# Shaping a nanobody against ThiS

## The starting design and how it sits

The starting design is a 126-residue nanobody (VHH) modelled against ThiS, a bacterial sulfur carrier protein in thiamine biosynthesis.

Target sequence: MNIKINGDPKEIKDGLTVTELLKIENVEMPDMVSVQLNDEFIDRANFSTTVLKENDKIDFLYFMGGGTFGL

Starting binder: QVQLVESGGGLVQAGGSLRLSCAASGLDWKKDLAAWFRRAPGKEREFVAAILLAVGDAYYADSVKGRFTISRDHAKNTVSLQMNSLRPEDTAVYYCAAKRVTSHILTGAPEDYSYWGQGTRVTVSA

Co-folded model of the target and the binder:
């Protein structure tokens, strides 16, 4: 099936959950990423039960803390 | 439209605790990120903590991680900052800020935030 990840087209297996997609995409520090599915934030308690569908738009949001630039 | 009003600042001894509140109106709880920043005397604004209002995902500056907790309460339209184990270097004016999330990068850069409160002063004495 075809989805968009952070705006980029990607072909994935049918029936993946958000949890499984985070693993396949090798998301660094997956416990610290926030997820939008079709422009709505997904509660991380629901990552393992939220199944991706054809033409879904998923965004992985990363926090770039301002304090890290003060090193 | 959007209004942010901070409260709860004051004088506290080192090792003490203080809870800040931000009365927030006009925010979109599905799309908005709220944050606390601070400005110490003679310094630039520094990121403290942020929270996604929809789901409560929270982010912290390293200097406050483990000591400060950001929270939100949709029923009361508030964002709060619980500050524990306070140190003299936490002395600053604390600002509530907010922005619409429009990209996959969330930042602690003050210039990316559209809405600001007027601040509440926190003084931590040795």
């Amino acid at each position: 099936m075809n989805i968009k990840i952070n705006g980029d087209p990607k072909e994935i297996k049918d029936g993946l959950t958000v949890t499984e997609l985070l693993k396949i995409e090798n998301v660094e520090m997956p416990d610290m990423v926030s997820v939008q599915l079709n422009d709505e934030f997904i509660d991380r308690a629901n990552f393992s039960t939220t199944v991706l569908k054809e033409n879904d738009k998923i965004d992985f949001l990363y926090f770039m803390g301002g304090g890290t630039f003060g090193l | 439209q959007v209004q942010l009003v901070e409260s709860g600042g004051g004088l506290v001894q080192a090792g003490g605790s203080l809870r800040l509140s931000c009365a927030a109106s006009g925010l979109d709880w599905k799309k908005d990120l709220a944050a606390w920043f601070r400005r110490a005397p003679g310094k630039e604004r520094e990121f403290v903590a942020a929270i996604l209002l929809a789901v409560g995902d929270a982010y912290y500056a390293d200097s406050v991680k483990g000591r400060f907790t950001i929270s939100r309460d949709h029923a009361k339209n508030t964002v709060s900052l619980q500050m524990n184990s306070l140190r003299p270097e936490d002395t600053a004016v604390y600002y509530c800020a907010a922005k619409r999330v429009t990209s996959h990068i969330l930042t602690g850069a003050p210039e990316d935030y559209s809405y600001w409160g007027q601040g509440t002063r926190v003084t931590v004495s040795a």

Residues are numbered sequentially along each chain, not by an antibody scheme. Every structure here is modelled, and every verdict on binding is a prediction drawn from it, not a measurement.

The binder's CDR3 loop lies along a target strand, where binder H104, L106 and G108 make backbone hydrogen bonds with target Y62 and M64. Binder F47, A50, Y59 and L106 surround target F63, while binder L52, A54, V55 and V101 gather around target F41. In CDR2, D57 and Y59 hydrogen-bond to target S34, and D57 forms a salt bridge with target R44.

## CDR3 along the target strand

Candidate 1. Binder L106 rests against target L61, Y62 and F63. What does the shorter side chain of L106V do?

Result: The candidate ranks worse. V106 keeps the backbone bonds but no longer packs against target Y62. Binder L52 and V101 pick up target L61, apparently without making up for leucine's reach.

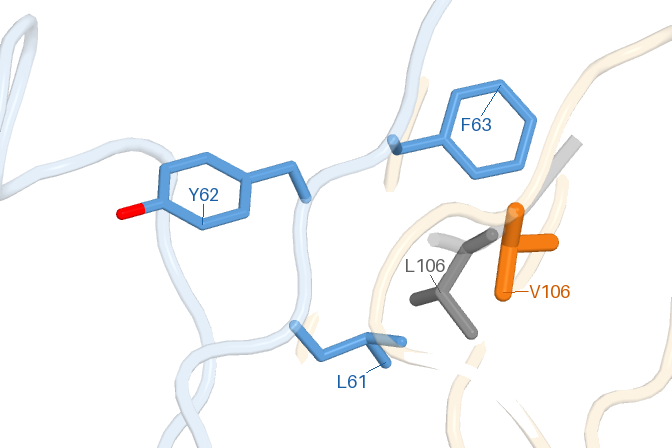
L106V beside target L61, Y62 and F63, with the old side chain gray, the new one orange and target residues blue. Here and below, any dashes link polar atoms that lie close in one sampled model; the description keeps to bonds found in a majority of the models.

Candidate 2. Binder T107 only grazes target F63 and M64. How does T107L fare?

Result: The calculation disfavors it. L107 packs against both and makes a backbone bond with M64, but the pose shifts. Binder K30 and K31 reach target E40, while binder F47 and A50 leave target F63 and binder A54 leaves target F41. The local gain seems to cost packing elsewhere.

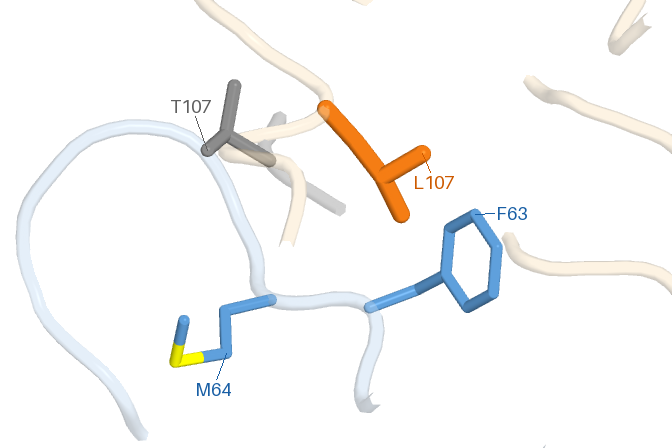
T107L with target F63 and M64.

Candidate 3. Binder V101 touches target F41. What follows from adding a carbon with V101I?

Result: The ranking is about the same, so the starting design remains the incumbent, the best so far. I101 still touches F41, and the extra carbon appears to add little.

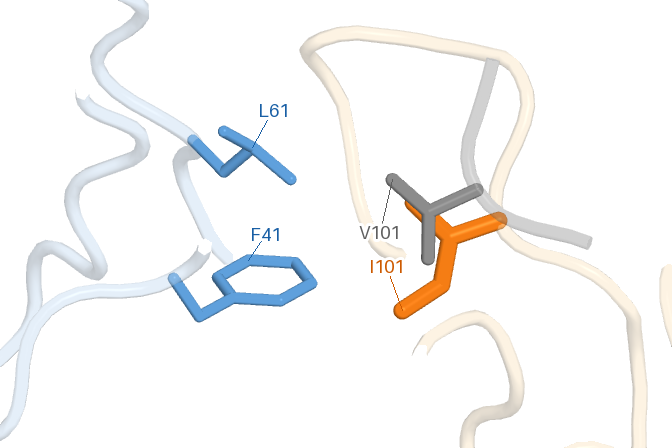
V101I with target F41 and L61.

## Around target F63 and F41

Candidate 4. Binder A50 touches target F63, and binder D57 bonds to target S34 and R44. What happens with A50F plus D57L?

Result: Predicted binding is far worse, and no reliable pose emerges. Added bulk and lost polar bonds are both plausible causes, which this pair cannot separate.

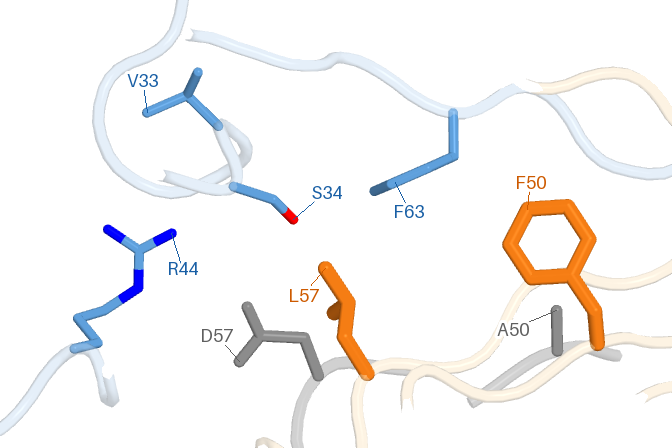
A50F and D57L with target V33, S34, R44 and F63.

Candidate 5. Binder K31, in CDR1, has no steady target contact, and T107 brushes target F63 and M64. How does K31L with T107L compare?

Result: It ranks far worse, without a dependable placement. The drop exceeds that of T107L alone, suggesting that K31L adds a cost in this pairing, though the contacts do not say why.

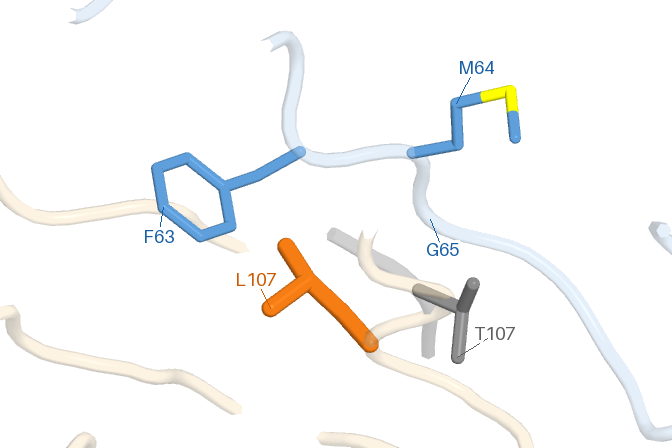
T107L with target F63, M64 and G65.

Candidate 6. What if L106D puts a charge where the binder's leucine meets target L61, Y62 and F63?

Result: The modelled interface deteriorates, and the pose becomes uncertain. Aspartate is short and costly to pull out of water, so it probably suits this hydrophobic patch poorly.

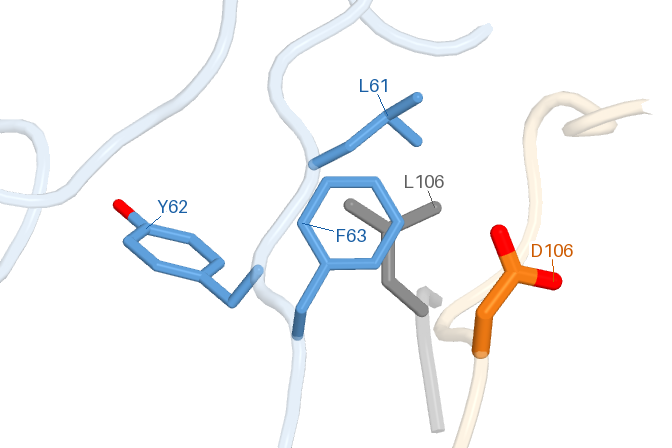
L106D with target L61, Y62 and F63.

Candidate 7. Binder V55 contacts target F41 and D43, while binder Y59 bonds to target S34 and touches F63. What comes of V55L with Y59N?

Result: The pair is predicted to bind worse and cannot be placed reliably. Either the reshaped side chain at 55 or the lost ring at 59 could be responsible.

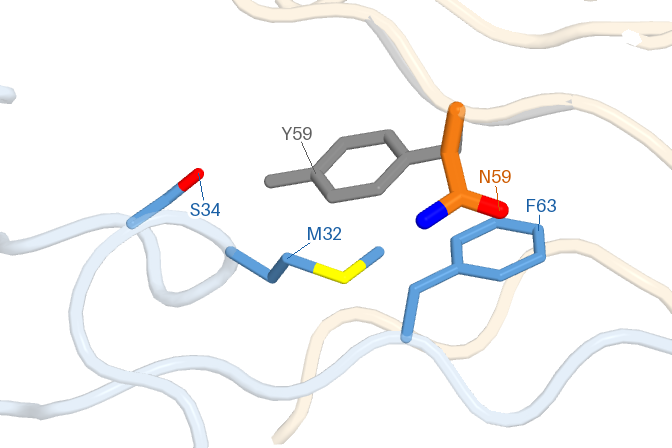
Y59N, laid onto the earlier design's pose, with target M32, S34 and F63.

Candidate 8. How does V55Y fare, bringing a ring to where the binder's valine meets target F41 and D43?

Result: It is strongly disfavored, with no settled pose. Aromatic rings can pack well together, but this spot may have room only for a compact side chain.

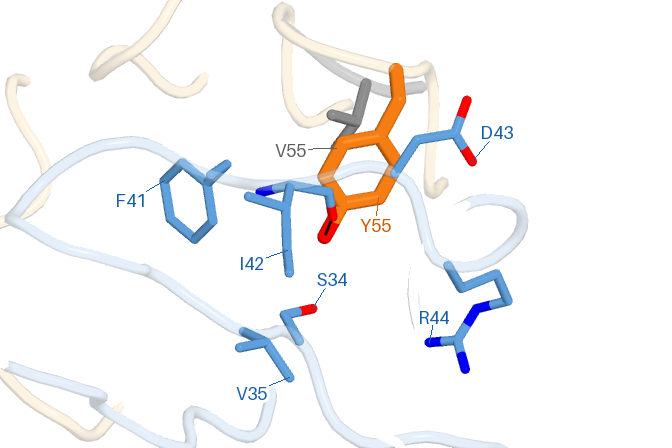
V55Y with target S34, V35, F41, I42, D43 and R44.

Candidate 9. Binder L52 also leans on target F41. What does L52V change?

Result: Predicted binding is essentially unchanged, and the incumbent stays. V52 still reaches F41. Binder Y59 gains a hydrogen bond to the backbone of target S34 while binder A50 loses target F63, changes that may offset each other.

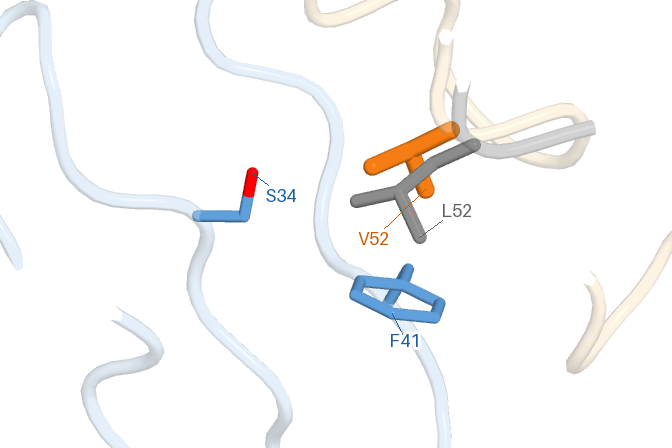
L52V with target S34 and F41.

Candidate 10. Binder A50 sits against target F63. What does A50F do alone?

Result: It ranks worse. F50 still touches F63, but binder G108 loses its backbone bond with target M64, perhaps because the ring crowds CDR3. The steeper fall of candidate 4 suggests that D57L carried a further cost there.

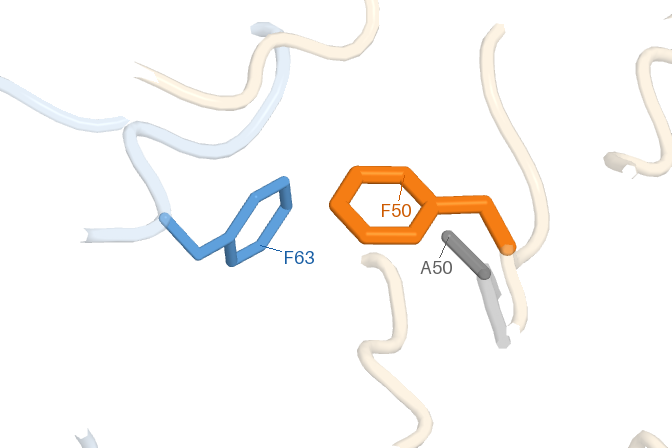
A50F with target F63.

## The target strand and its flanks

Candidate 11. Binder H104 touches target N6 and pairs with the backbone of Y62, while binder I105 touches target M64. What is the effect of H104R with I105V?

Result: The modelled interface improves, and both swaps enter the incumbent. R104 keeps histidine's contacts, adds packing against target D59 and L61, and forms a salt bridge with D59. V105 stays on M64, and binder V55 gains target I42. Arginine's reach and charge are a likely explanation, but neither swap is tested alone.

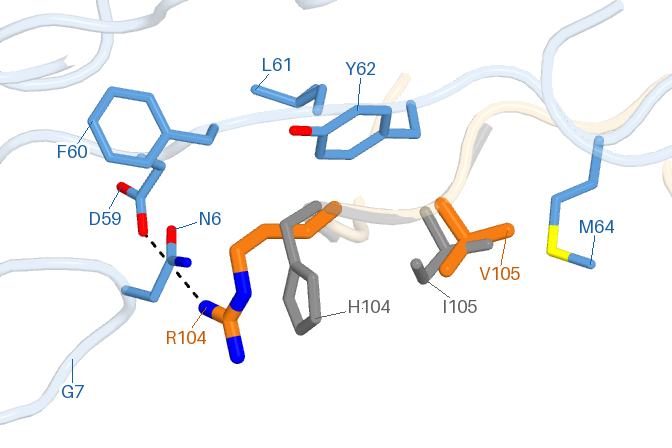
H104R and I105V with target N6, D59, L61, Y62 and M64.

Candidate 12. Binder G108 meets target M64 through a backbone hydrogen bond. What happens when G108T gives it a side chain?

Result: The calculation favors the swap, which is carried forward. T108 hydrogen-bonds to the backbone of M64. Binder L33 now touches target F63 as binder F47 leaves it, and binder Y59 loses its bond to target S34. A small hydroxyl-bearing side chain plausibly suits the target's exposed backbone here.

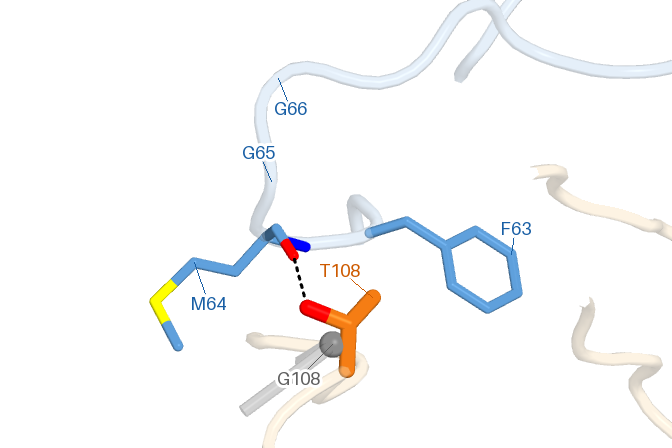
G108T with target F63, M64, G65 and G66.

Candidate 13. Binder L33 contacts target F63, and binder R104 lies against target N6, D59 and L61. How do L33W and R104Q fare together?

Result: They rank far worse than the incumbent. The pose shifts, W33 merely grazes target S34, and binder A50 leaves F63, though binder F47 returns to it. Q104 hydrogen-bonds to target N6 and D59 but has no salt bridge. Tryptophan's bulk, the lost charge or both may be to blame.

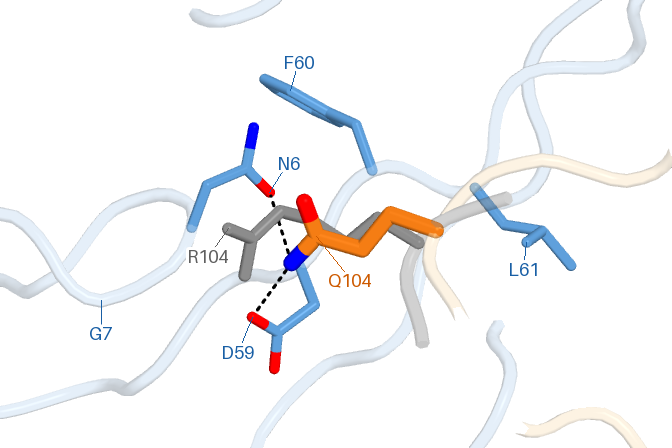
R104Q with target N6, G7, D59, F60 and L61.

Candidate 14. Binder V101 touches target F41, and binder T108 bonds to the backbone of target M64. What about V101L with T108F?

Result: The modelled interface deteriorates sharply, leaving no trustworthy pose. Phenylalanine is bulky and lacks threonine's hydroxyl, and leucine branches differently from valine, so either swap could contribute.

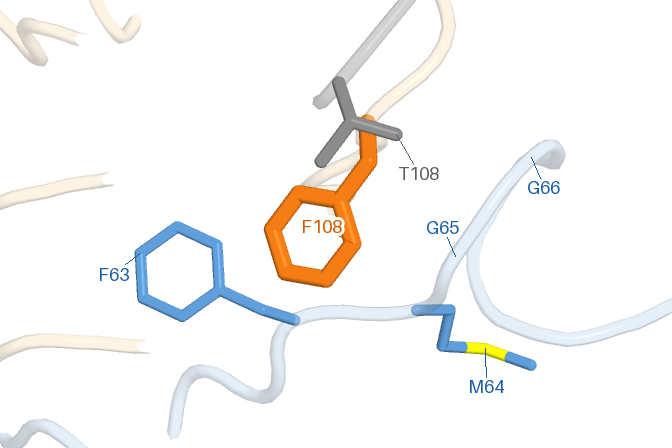
T108F with target F63, M64, G65 and G66.

## The aromatic patches and the target's tail

Candidate 15. In the incumbent, binder Y59 rests on target F63 and T68. What does Y59N do alone?

Result: It is predicted to bind better and joins the incumbent. N59 keeps F63 and drops T68, so the contacts do not explain the gain. The result casts suspicion on V55L in candidate 7, although there Y59 still had a bond with target S34 to lose.

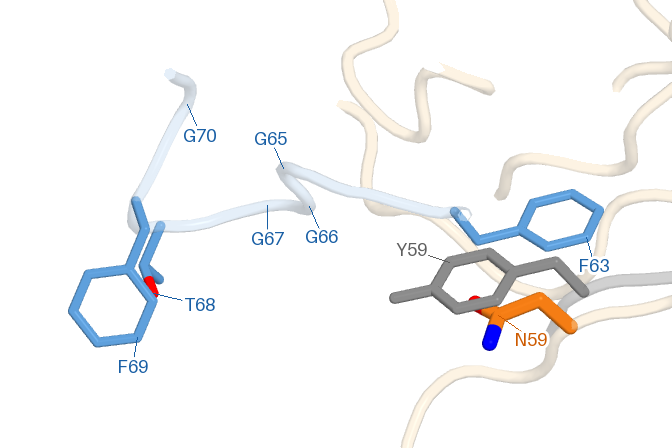
Y59N with target F63 and the stretch from G65 to G70.

Candidate 16. Binder L52 lies against target F41. How does the similarly sized but polar L52N compare?

Result: The calculation strongly disfavors it and finds no convincing pose. Since valine was tolerated earlier, hydrophobic character probably matters more here than exact size.

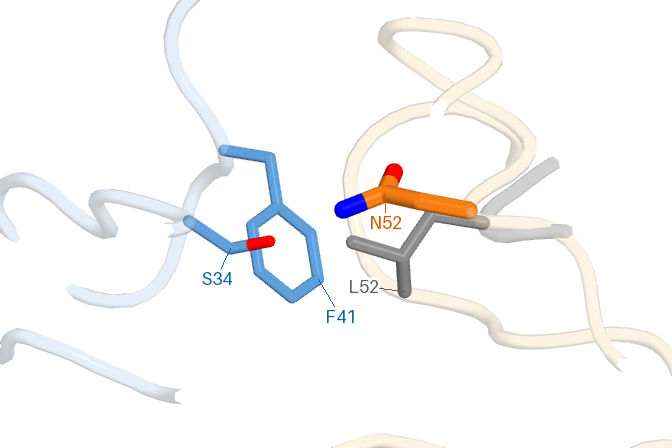
L52N with target S34 and F41.

Candidate 17. Binder L106 still nestles against target L61, Y62 and F63. What does enlarging it with L106Y do?

Result: The candidate ranks far worse, and its placement is unreliable. Tyrosine may be too large to fit while the neighboring backbones stay paired.

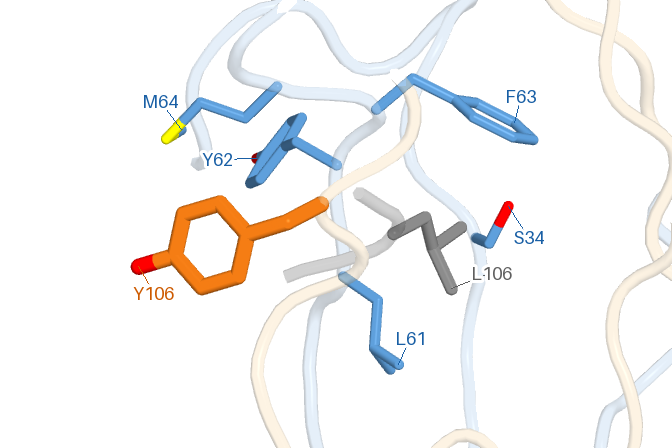
L106Y, laid onto the earlier design's pose, with target S34, L61, Y62, F63 and M64.

## The whole interface

The best design is candidate 15, carrying Y59N, H104R, I105V and G108T. It ranks far better than the start, and its interface is predicted with confidence.

Final binder: QVQLVESGGGLVQAGGSLRLSCAASGLDWKKDLAAWFRRAPGKEREFVAAILLAVGDANYADSVKGRFTISRDHAKNTVSLQMNSLRPEDTAVYYCAAKRVTSRVLTTAPEDYSYWGQGTRVTVSA

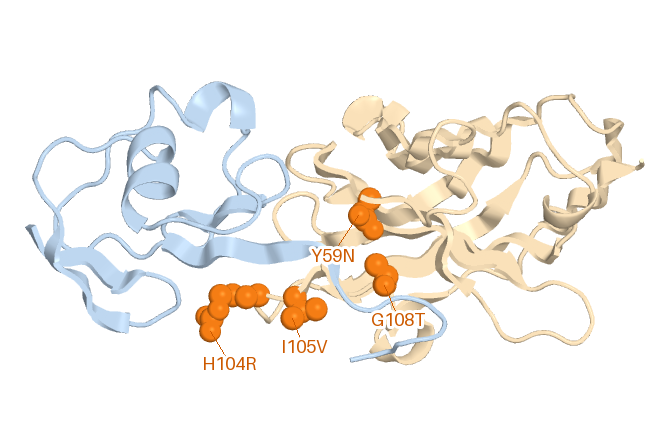
The final complex, with the target pale blue, the binder pale orange and side chains that differ from the start as orange spheres.

The predictions favor a binder whose CDR3 pairs with the backbone of target Y62 and M64. Leucine at binder 106 anchors this stretch, with shorter, charged and aromatic replacements all ranking lower. At one end, the favored R104 and V105 combination sets a long positive side chain against target D59 and a small hydrophobic one against target M64. At the other, the small, polar binder T108 hydrogen-bonds to the backbone of target M64, G65 and G66 in the final model.

Around target F41, the calculation prefers modest hydrophobic side chains: leucine or valine at binder 52, valine at 55, and valine or isoleucine at 101, alongside the untested A54. Target F63 is enclosed by binder L33, A50, N59 and L106, with alanine preferred to phenylalanine at 50 and, in the final setting, asparagine to tyrosine at 59. Binder D57 seems worth keeping for its bond to target S34, although its salt bridge is absent from the final model.

The predictions argue against large rings at binder 50, 55 and 106, polar replacements for the leucines at 52 and 106, and leucine at 107, where added local contact comes with a shifted pose and lost packing on the target's F41 and F63.